Interviewer: The target is the N-terminal domain of a resolvase from Anaerobium acetethylicum.

Target sequence: MEEHVRICIYVRSNDRSSKLDTRLEELLEFAKQHSLKVTKCIVEIDEAGDISREGIKQLLRGLCDGEYEMILITSIDTITKCGKEIHSFLETVERYGKSLYSVGDGKKLTINSYSIS

Starting minibinder: NRLPESSEELIRELEERGAEEGARELREVLEELEHAPPSEYHRLVARAVRIALKYGINFILPNFPPQ

The two are predicted to dock like this:
């Protein structure tokens, strides 16, 4: 009998006028429909999108510590738009032996399945 | 290093920013959450998130109830 996959939901927006609560609800509904166990949610408003921001640090810390085994996001742009940073982030997730799922892409994101140019 | 990680920290942050109506709304949601069945936790948490985001406060919500 398999246990449910433990996840952290991460949402970010450029400003507080966004519909972050709606995006969070959509991710929570996705998790419910797919029997994913939500153990943490990280919610940020951050205009710069700097990969070293506090929310990303905490996201990766919890992943490394085994609080959850998968990160759930709407799209990789939530993490960063910079291609070098995307590659580095994916490498880190894979180095930890964990996974990252994008609801907007409908798939897990991996270095092998993600083209960086 | 300073994301609020509890409802009390979040309410205090709202009060310090002068967001008294936001703090009141959040207290009401949290009081409902204390007595809510687990099936309503995600809905009430989403309301709390909406209040905090209206005032621009980043935060972490650990310890979600089991699905």
């Amino acid at each position: 009998m398999e246990e449910h996959v433990r996840i952290c939901i991460y949402v970010r927006s450029n400003d507080r006028s966004s519909k972050l609560d709606t995006r969070l609800e959509e991710l929570l509904e996705f998790a419910k429909q797919h029997s994913l166990k939500v153990t943490k949610c990280i919610v940020e408003i951050d205009e710069a999108g700097d990969i070293s921001r506090e929310g990303i640090k905490q996201l990766l810390r919890g992943l490394c510590d085994g609080e959850y085994e998968m990160i759930l996001i709407t799209s990789i742009d939530t993490i960063t738009k910079c291609g070098k940073e995307i590659h580095s982030f994916l490498e880190t997730v894979e180095r930890y032996g964990k996974s990252l799922y994008s609801v907007g892409d409908g798939k897990k994101l991996t270095i092998n399945s993600y083209s960086i140019s | 290093n300073r994301l609020p990680e509890s409802s009390e920290e979040l309410i205090r942050e709202l009060e310090e920013r002068g967001a008294e109506e936001g703090a009141r709304e959040l207290r009401e949601v949290l009081e409902e959450l204390e007595h809510a069945p687990p099936s309503e936790y995600h809905r009430l948490v989403a309301r709390a998130v909406r209040i905090a985001l209206k005032y621009g406060i980043n935060f972490i919500l650990p310890n979600f109830p089991p699905q």

Designer: All structures and binding effects here are computed predictions, not measurements.

Interviewer: The first candidate changes the binder by V49S, in helix 3, and N58I, in a loop. Stronger binder, weaker binder, or no change?

Designer: Weaker, by prediction. Neither version settles into a reliable position on the target, so contacts cannot explain why. The starting design remains the parent sequence.

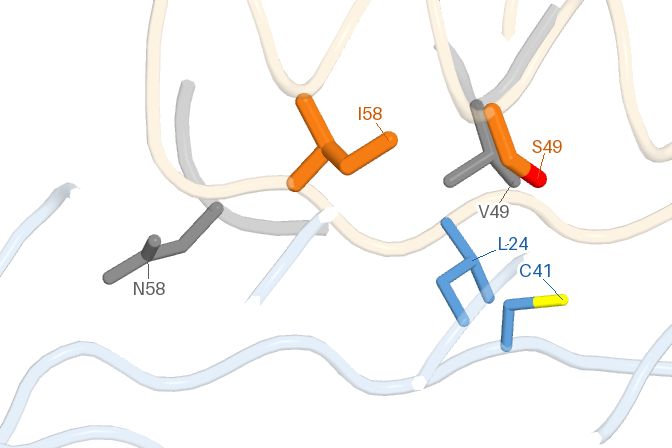
N58I and V49S near target L24 and C41, with the old binder overlaid on the new pose; old side chains are gray, new ones orange and target residues blue. Throughout, dashed lines are the polar contacts of just the one model drawn; the text goes by what most predictions agree on, which may be fewer bonds.

Interviewer: Are L53Y, in helix 3, and P62F, in the binder's strand, favourable or unfavourable?

Designer: Favourable in the model, and this becomes the parent sequence. A defined pose appears, with Y53 against target R16 and I45. F62 rests on target C41, and their backbones hydrogen-bond. Proline lacks an amide hydrogen, so replacing it plausibly helps the strands pair, though neither change is isolated.

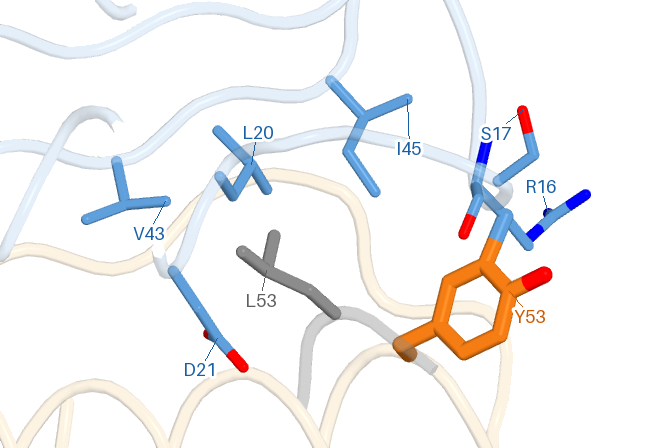
L53Y with target R16, L20, V43 and I45.

Interviewer: After F62Y and N63G, does the binder attach better?

Designer: No, it is expected to attach far less well. The parent's F62 bonds to target C41 and its N63 grazes target T39, K40 and E67, but this candidate has no dependable pose. Glycine's flexibility may loosen the strand.

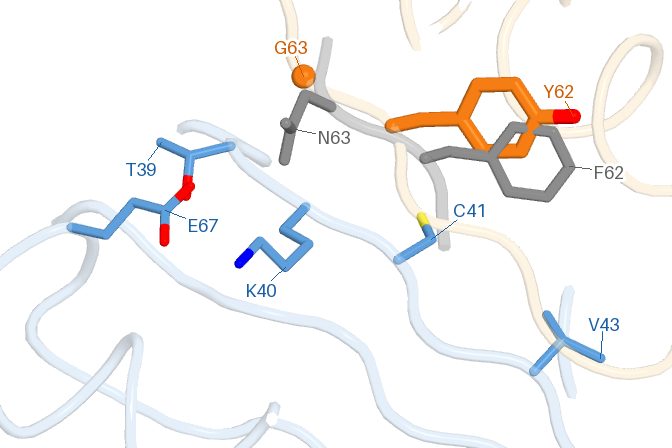
F62Y and N63G with target T39, K40, C41 and E67.

Interviewer: Should I prioritize L61M with F62Y?

Designer: No particular reason; predicted binding is about unchanged, so the parent stays. M61 touches target K40, I42 and Q58 as leucine does, and Y62 keeps the backbone bond to C41. Tyrosine's acceptance here casts suspicion on N63G in the previous candidate.

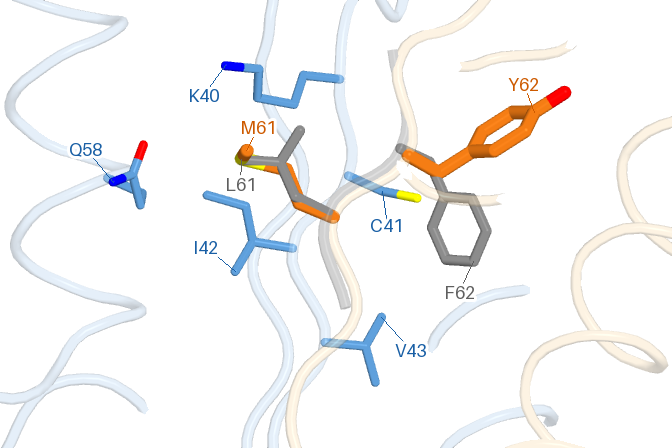
L61M and F62Y with target K40, C41, I42 and Q58.

Interviewer: How would you sort H42V and A46S, in helix 3, with I60A in the strand?

Designer: Under no change in computed binding, and we keep the parent. V42 still meets target E25 and L28, and S46, like alanine, only brushes the target helix. A60 retains the backbone bond to target V43, which needs no large side chain.

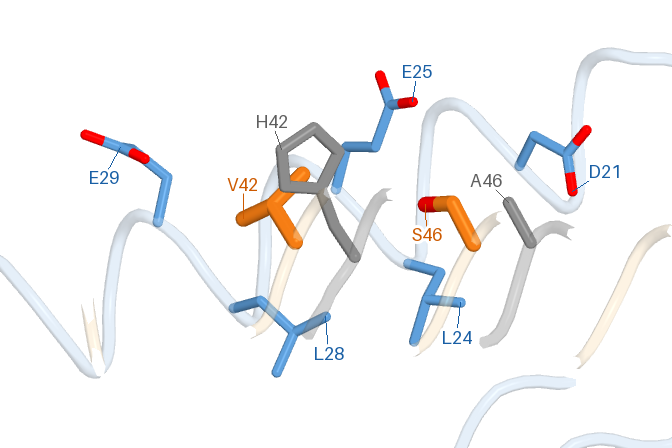
H42V and A46S with target L24, E25 and L28.

Interviewer: Do A23K, in helix 2, and N58F favour binding?

Designer: They are predicted to be unfavourable. Binder position 23 makes no lasting target contact either way. F58 keeps asparagine's backbone bond and contact with target I45 and also reaches R16, so the contacts leave the decline unexplained.

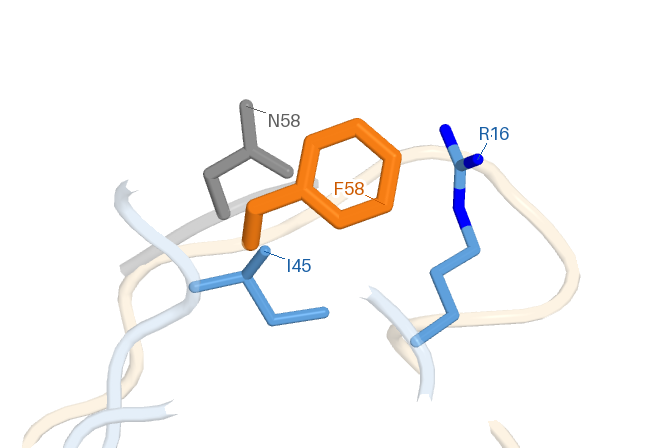
N58F with target R16 and I45.

Interviewer: Does the binder hold on better with F59L, N63D and F64W, along the strand and just beyond?

Designer: Yes, far better in the prediction, making this the parent sequence. D63 forms a salt bridge with target K40, which neutral asparagine only skims. W64 keeps phenylalanine's contacts along target V38 to C41, and its larger ring also reaches L28. L59 stays on target E44, E54 and G55 but leaves I42 and Q58. Charge pairing and wider ring coverage are plausible contributors, but the three changes share the credit.

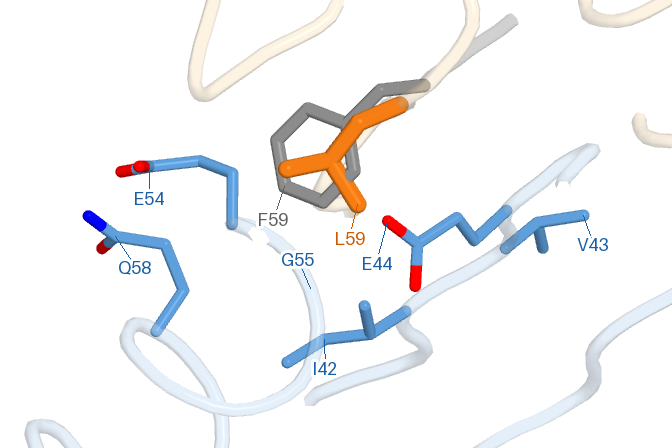
F59L with target I42, E44, E54, G55 and Q58.

Interviewer: Is S6N, in an early loop, with Y53L worth prioritizing?

Designer: Yes; predicted binding rises greatly, and it becomes the parent sequence. Binder position 6 has no persistent target contact before or after. Whereas Y53 lies against target R16 and I45, L53 nestles among L20, V43 and I45, its backbone bonding to R16. The pose shifts, and binder H42 gains a hydrogen bond to target E29. Leucine may suit that hydrophobic patch better, although the starting design has it too, so context seems to matter.

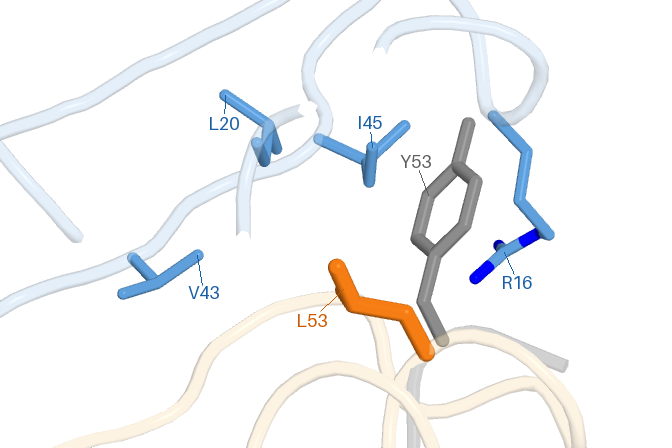
Y53L with target R16, L20, V43 and I45, the old binder overlaid on the new pose.

Interviewer: Stronger, weaker or unchanged with V49I and, in the tail, P65Y?

Designer: Much weaker, as modelled, so the parent stands. I49 keeps target V43 but trades hydrophobic L24 for charged D21, and Y65 loses proline's faint touch on target T39. Binder H42 also loses target E29 and K32. The extra bulk at 49 may nudge the helix out of place.

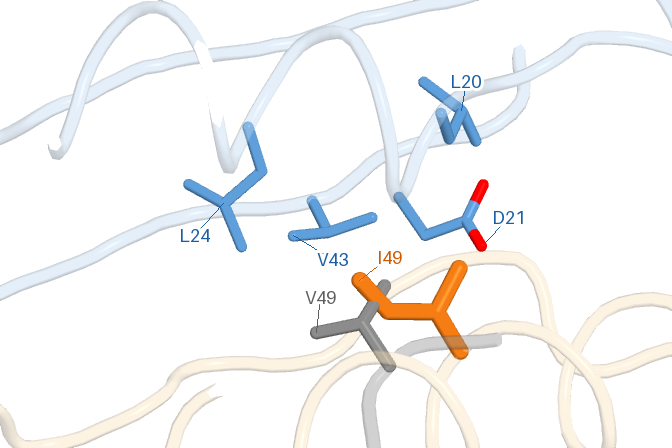
V49I with target L20, D21, L24 and V43.

Interviewer: Are V49Q, L61F and F62H favourable together?

Designer: They are strongly unfavourable in the prediction, with no trustworthy pose left. In the parent, V49 sits on target L24 and V43, L61 on I42 and Q58, and F62 pairs with C41. Polar glutamine seems ill-suited to valine's greasy site, but any of the three could be responsible.

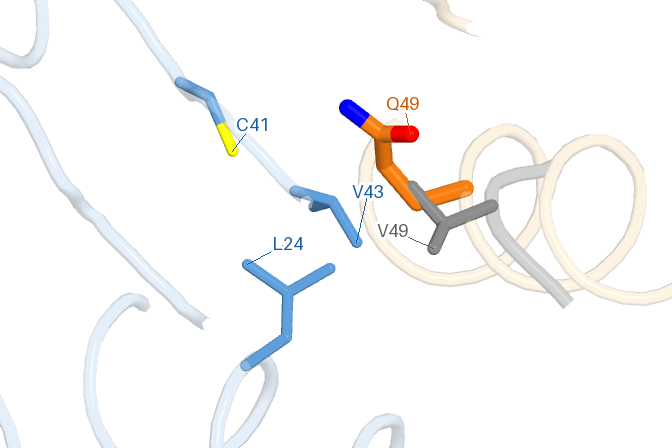
V49Q with target L24, C41 and V43.

Interviewer: Do R50K, in helix 3, and W64H improve attachment?

Designer: No, modelled attachment is far poorer. K50 still touches target D21 but lacks arginine's salt bridge, despite having the same charge. H64 merely grazes target V38 and T39, losing tryptophan's broad coverage and backbone bond to T39. Either loss could matter.

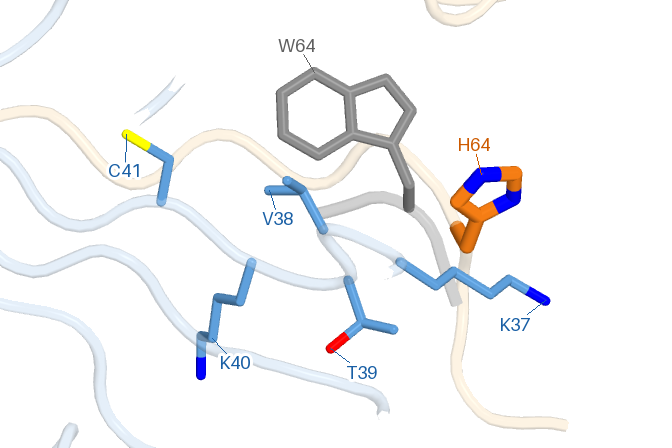
W64H with target V38, T39, K40 and C41.

Interviewer: Should I prioritize I57A, in the loop before the strand, with L59R and F62M?

Designer: No, expected binding falls sharply. Yet A57 keeps the backbone bond to target R16, R59 still lies against E44 and E54, and M62 still pairs with C41. These contacts explain little, though elsewhere helix 3 loses contacts with target D21, E25 and E29.

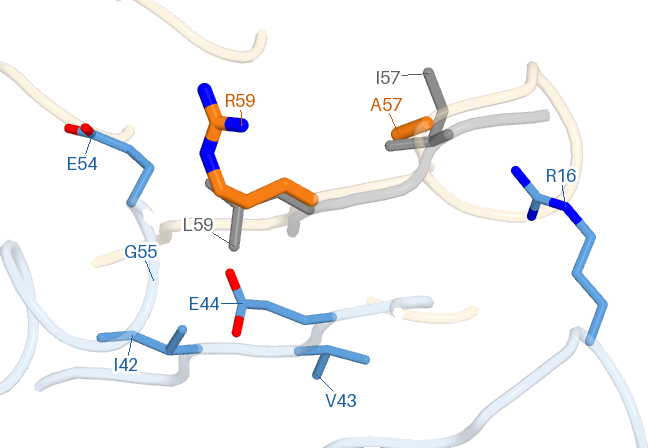
L59R and I57A with target R16, E44 and E54.

Interviewer: Which bin takes I60F with D63I?

Designer: Weaker binder, by a wide predicted margin. F60 retains the backbone bond to target V43 but loses isoleucine's snug contact, and binder L53 comes off V43 too, perhaps crowded by the ring. I63 still touches target K40 but, being uncharged, cannot form the salt bridge.

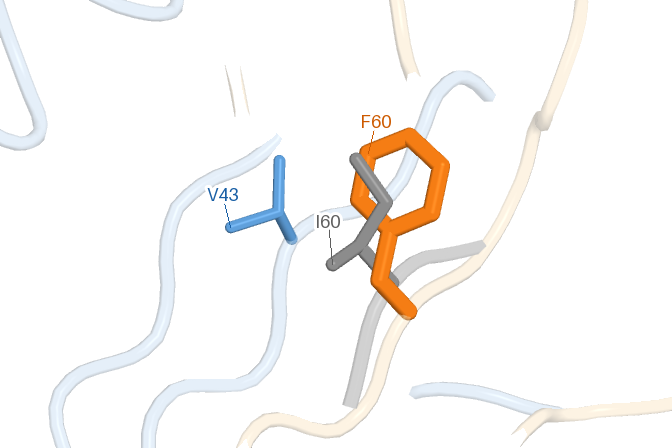
I60F with target V43.

Interviewer: Favourable or unfavourable: E15S, in helix 1, with I60H?

Designer: Very unfavourable, the model suggests, and the pose becomes uncertain. Binder E15 has no regular target contact in the parent, whereas I60 lies on target V43. A polar ring there is the likelier problem, though E15S could affect the binder's own fold.

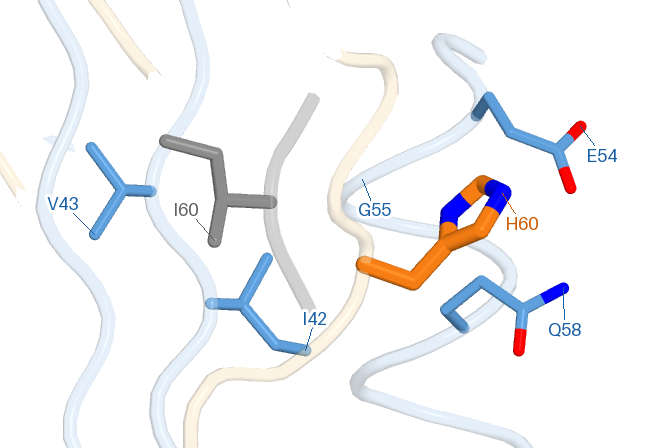
I60H with target I42 and V43, the variant overlaid on the earlier design's pose.

Interviewer: With G56E, in the loop after helix 3, and L61V, does it attach better?

Designer: No, it is predicted to attach less well. E56 only brushes target R16, as glycine does, with no salt bridge. The shorter V61 keeps target I42 but exchanges Q58 for K40. Lost reach or lost loop flexibility might account for the drop.

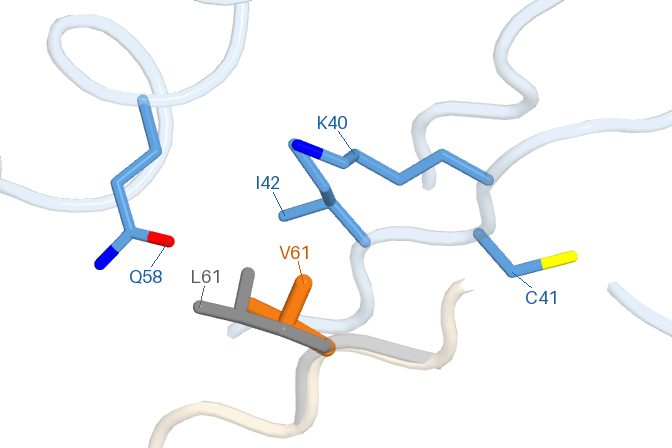
L61V with target K40, I42 and Q58.

Interviewer: Would you prioritize H42A, D63L and W64L?

Designer: No, computed binding drops steeply and the pose moves. A42 keeps target L28 but loses K32 and the hydrogen bond to E29. L63 gives up the K40 salt bridge and lies on target V38 and C41, while L64 slides to K37 and T39. Without its polar partnerships and large ring, the binder seems to slip along the target.

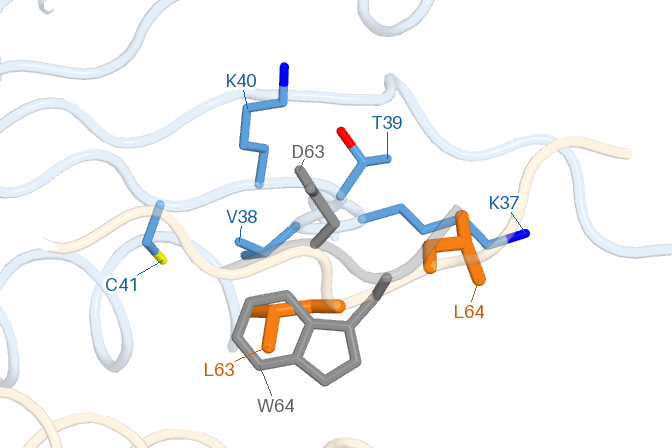
W64L and D63L with target K37, V38, T39, K40 and C41.

Interviewer: Where do you sort P38V and H42L, in helix 3, with F62Q?

Designer: Under much weaker predicted binding, with a shifted pose. V38 loses proline's light touch on target K32. L42 moves from target L28, E29 and K32 to L24 and E25, and Q62 loses the backbone bond to C41. Helix and strand are both disturbed, so no single change takes the blame.

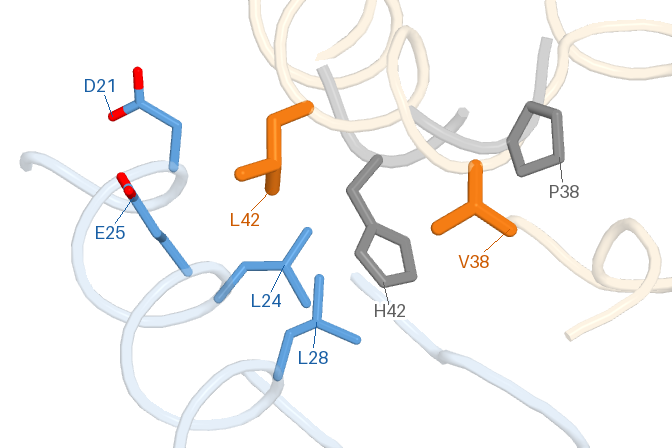
H42L and P38V with target L24, E25 and L28, the old binder overlaid on the new pose.

Interviewer: Which design comes out best, and what does this target want?

Designer: The eighth candidate, predicted to bind far better than the start, with a confident interface. It carries S6N, F59L, P62F, N63D and F64W, with L53 restored.

Final sequence: NRLPENSEELIRELEERGAEEGARELREVLEELEHAPPSEYHRLVARAVRIALKYGINLILFDWPPQ

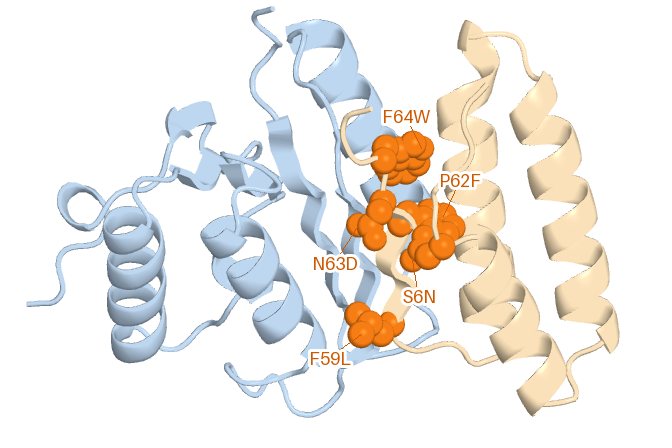
The whole final complex, with the target pale blue, the binder pale orange and side chains that differ from the start as orange spheres.

Designer: The predictions favour a binder strand paired with the target's, with backbone bonds from binder N58, I60, F62 and W64 to target I45, V43, C41 and T39. Along it, they favour aliphatic side chains at 59 and 60, leucine or possibly methionine at 61, an aromatic at 62, aspartate at 63 for target K40, and a broad ring at 64.

On helix 3, they favour compact hydrophobic V49 and L53 against target L20, L24, V43 and I45, flanked by R50 pairing with target D21 and H42 bonding to target E29.

Since changes come in groups, the cautions are inferences. Avoid proline or glycine in the strand, polar or larger residues at 49, rings at 60, smaller residues at 64, and changes that give up either salt bridge.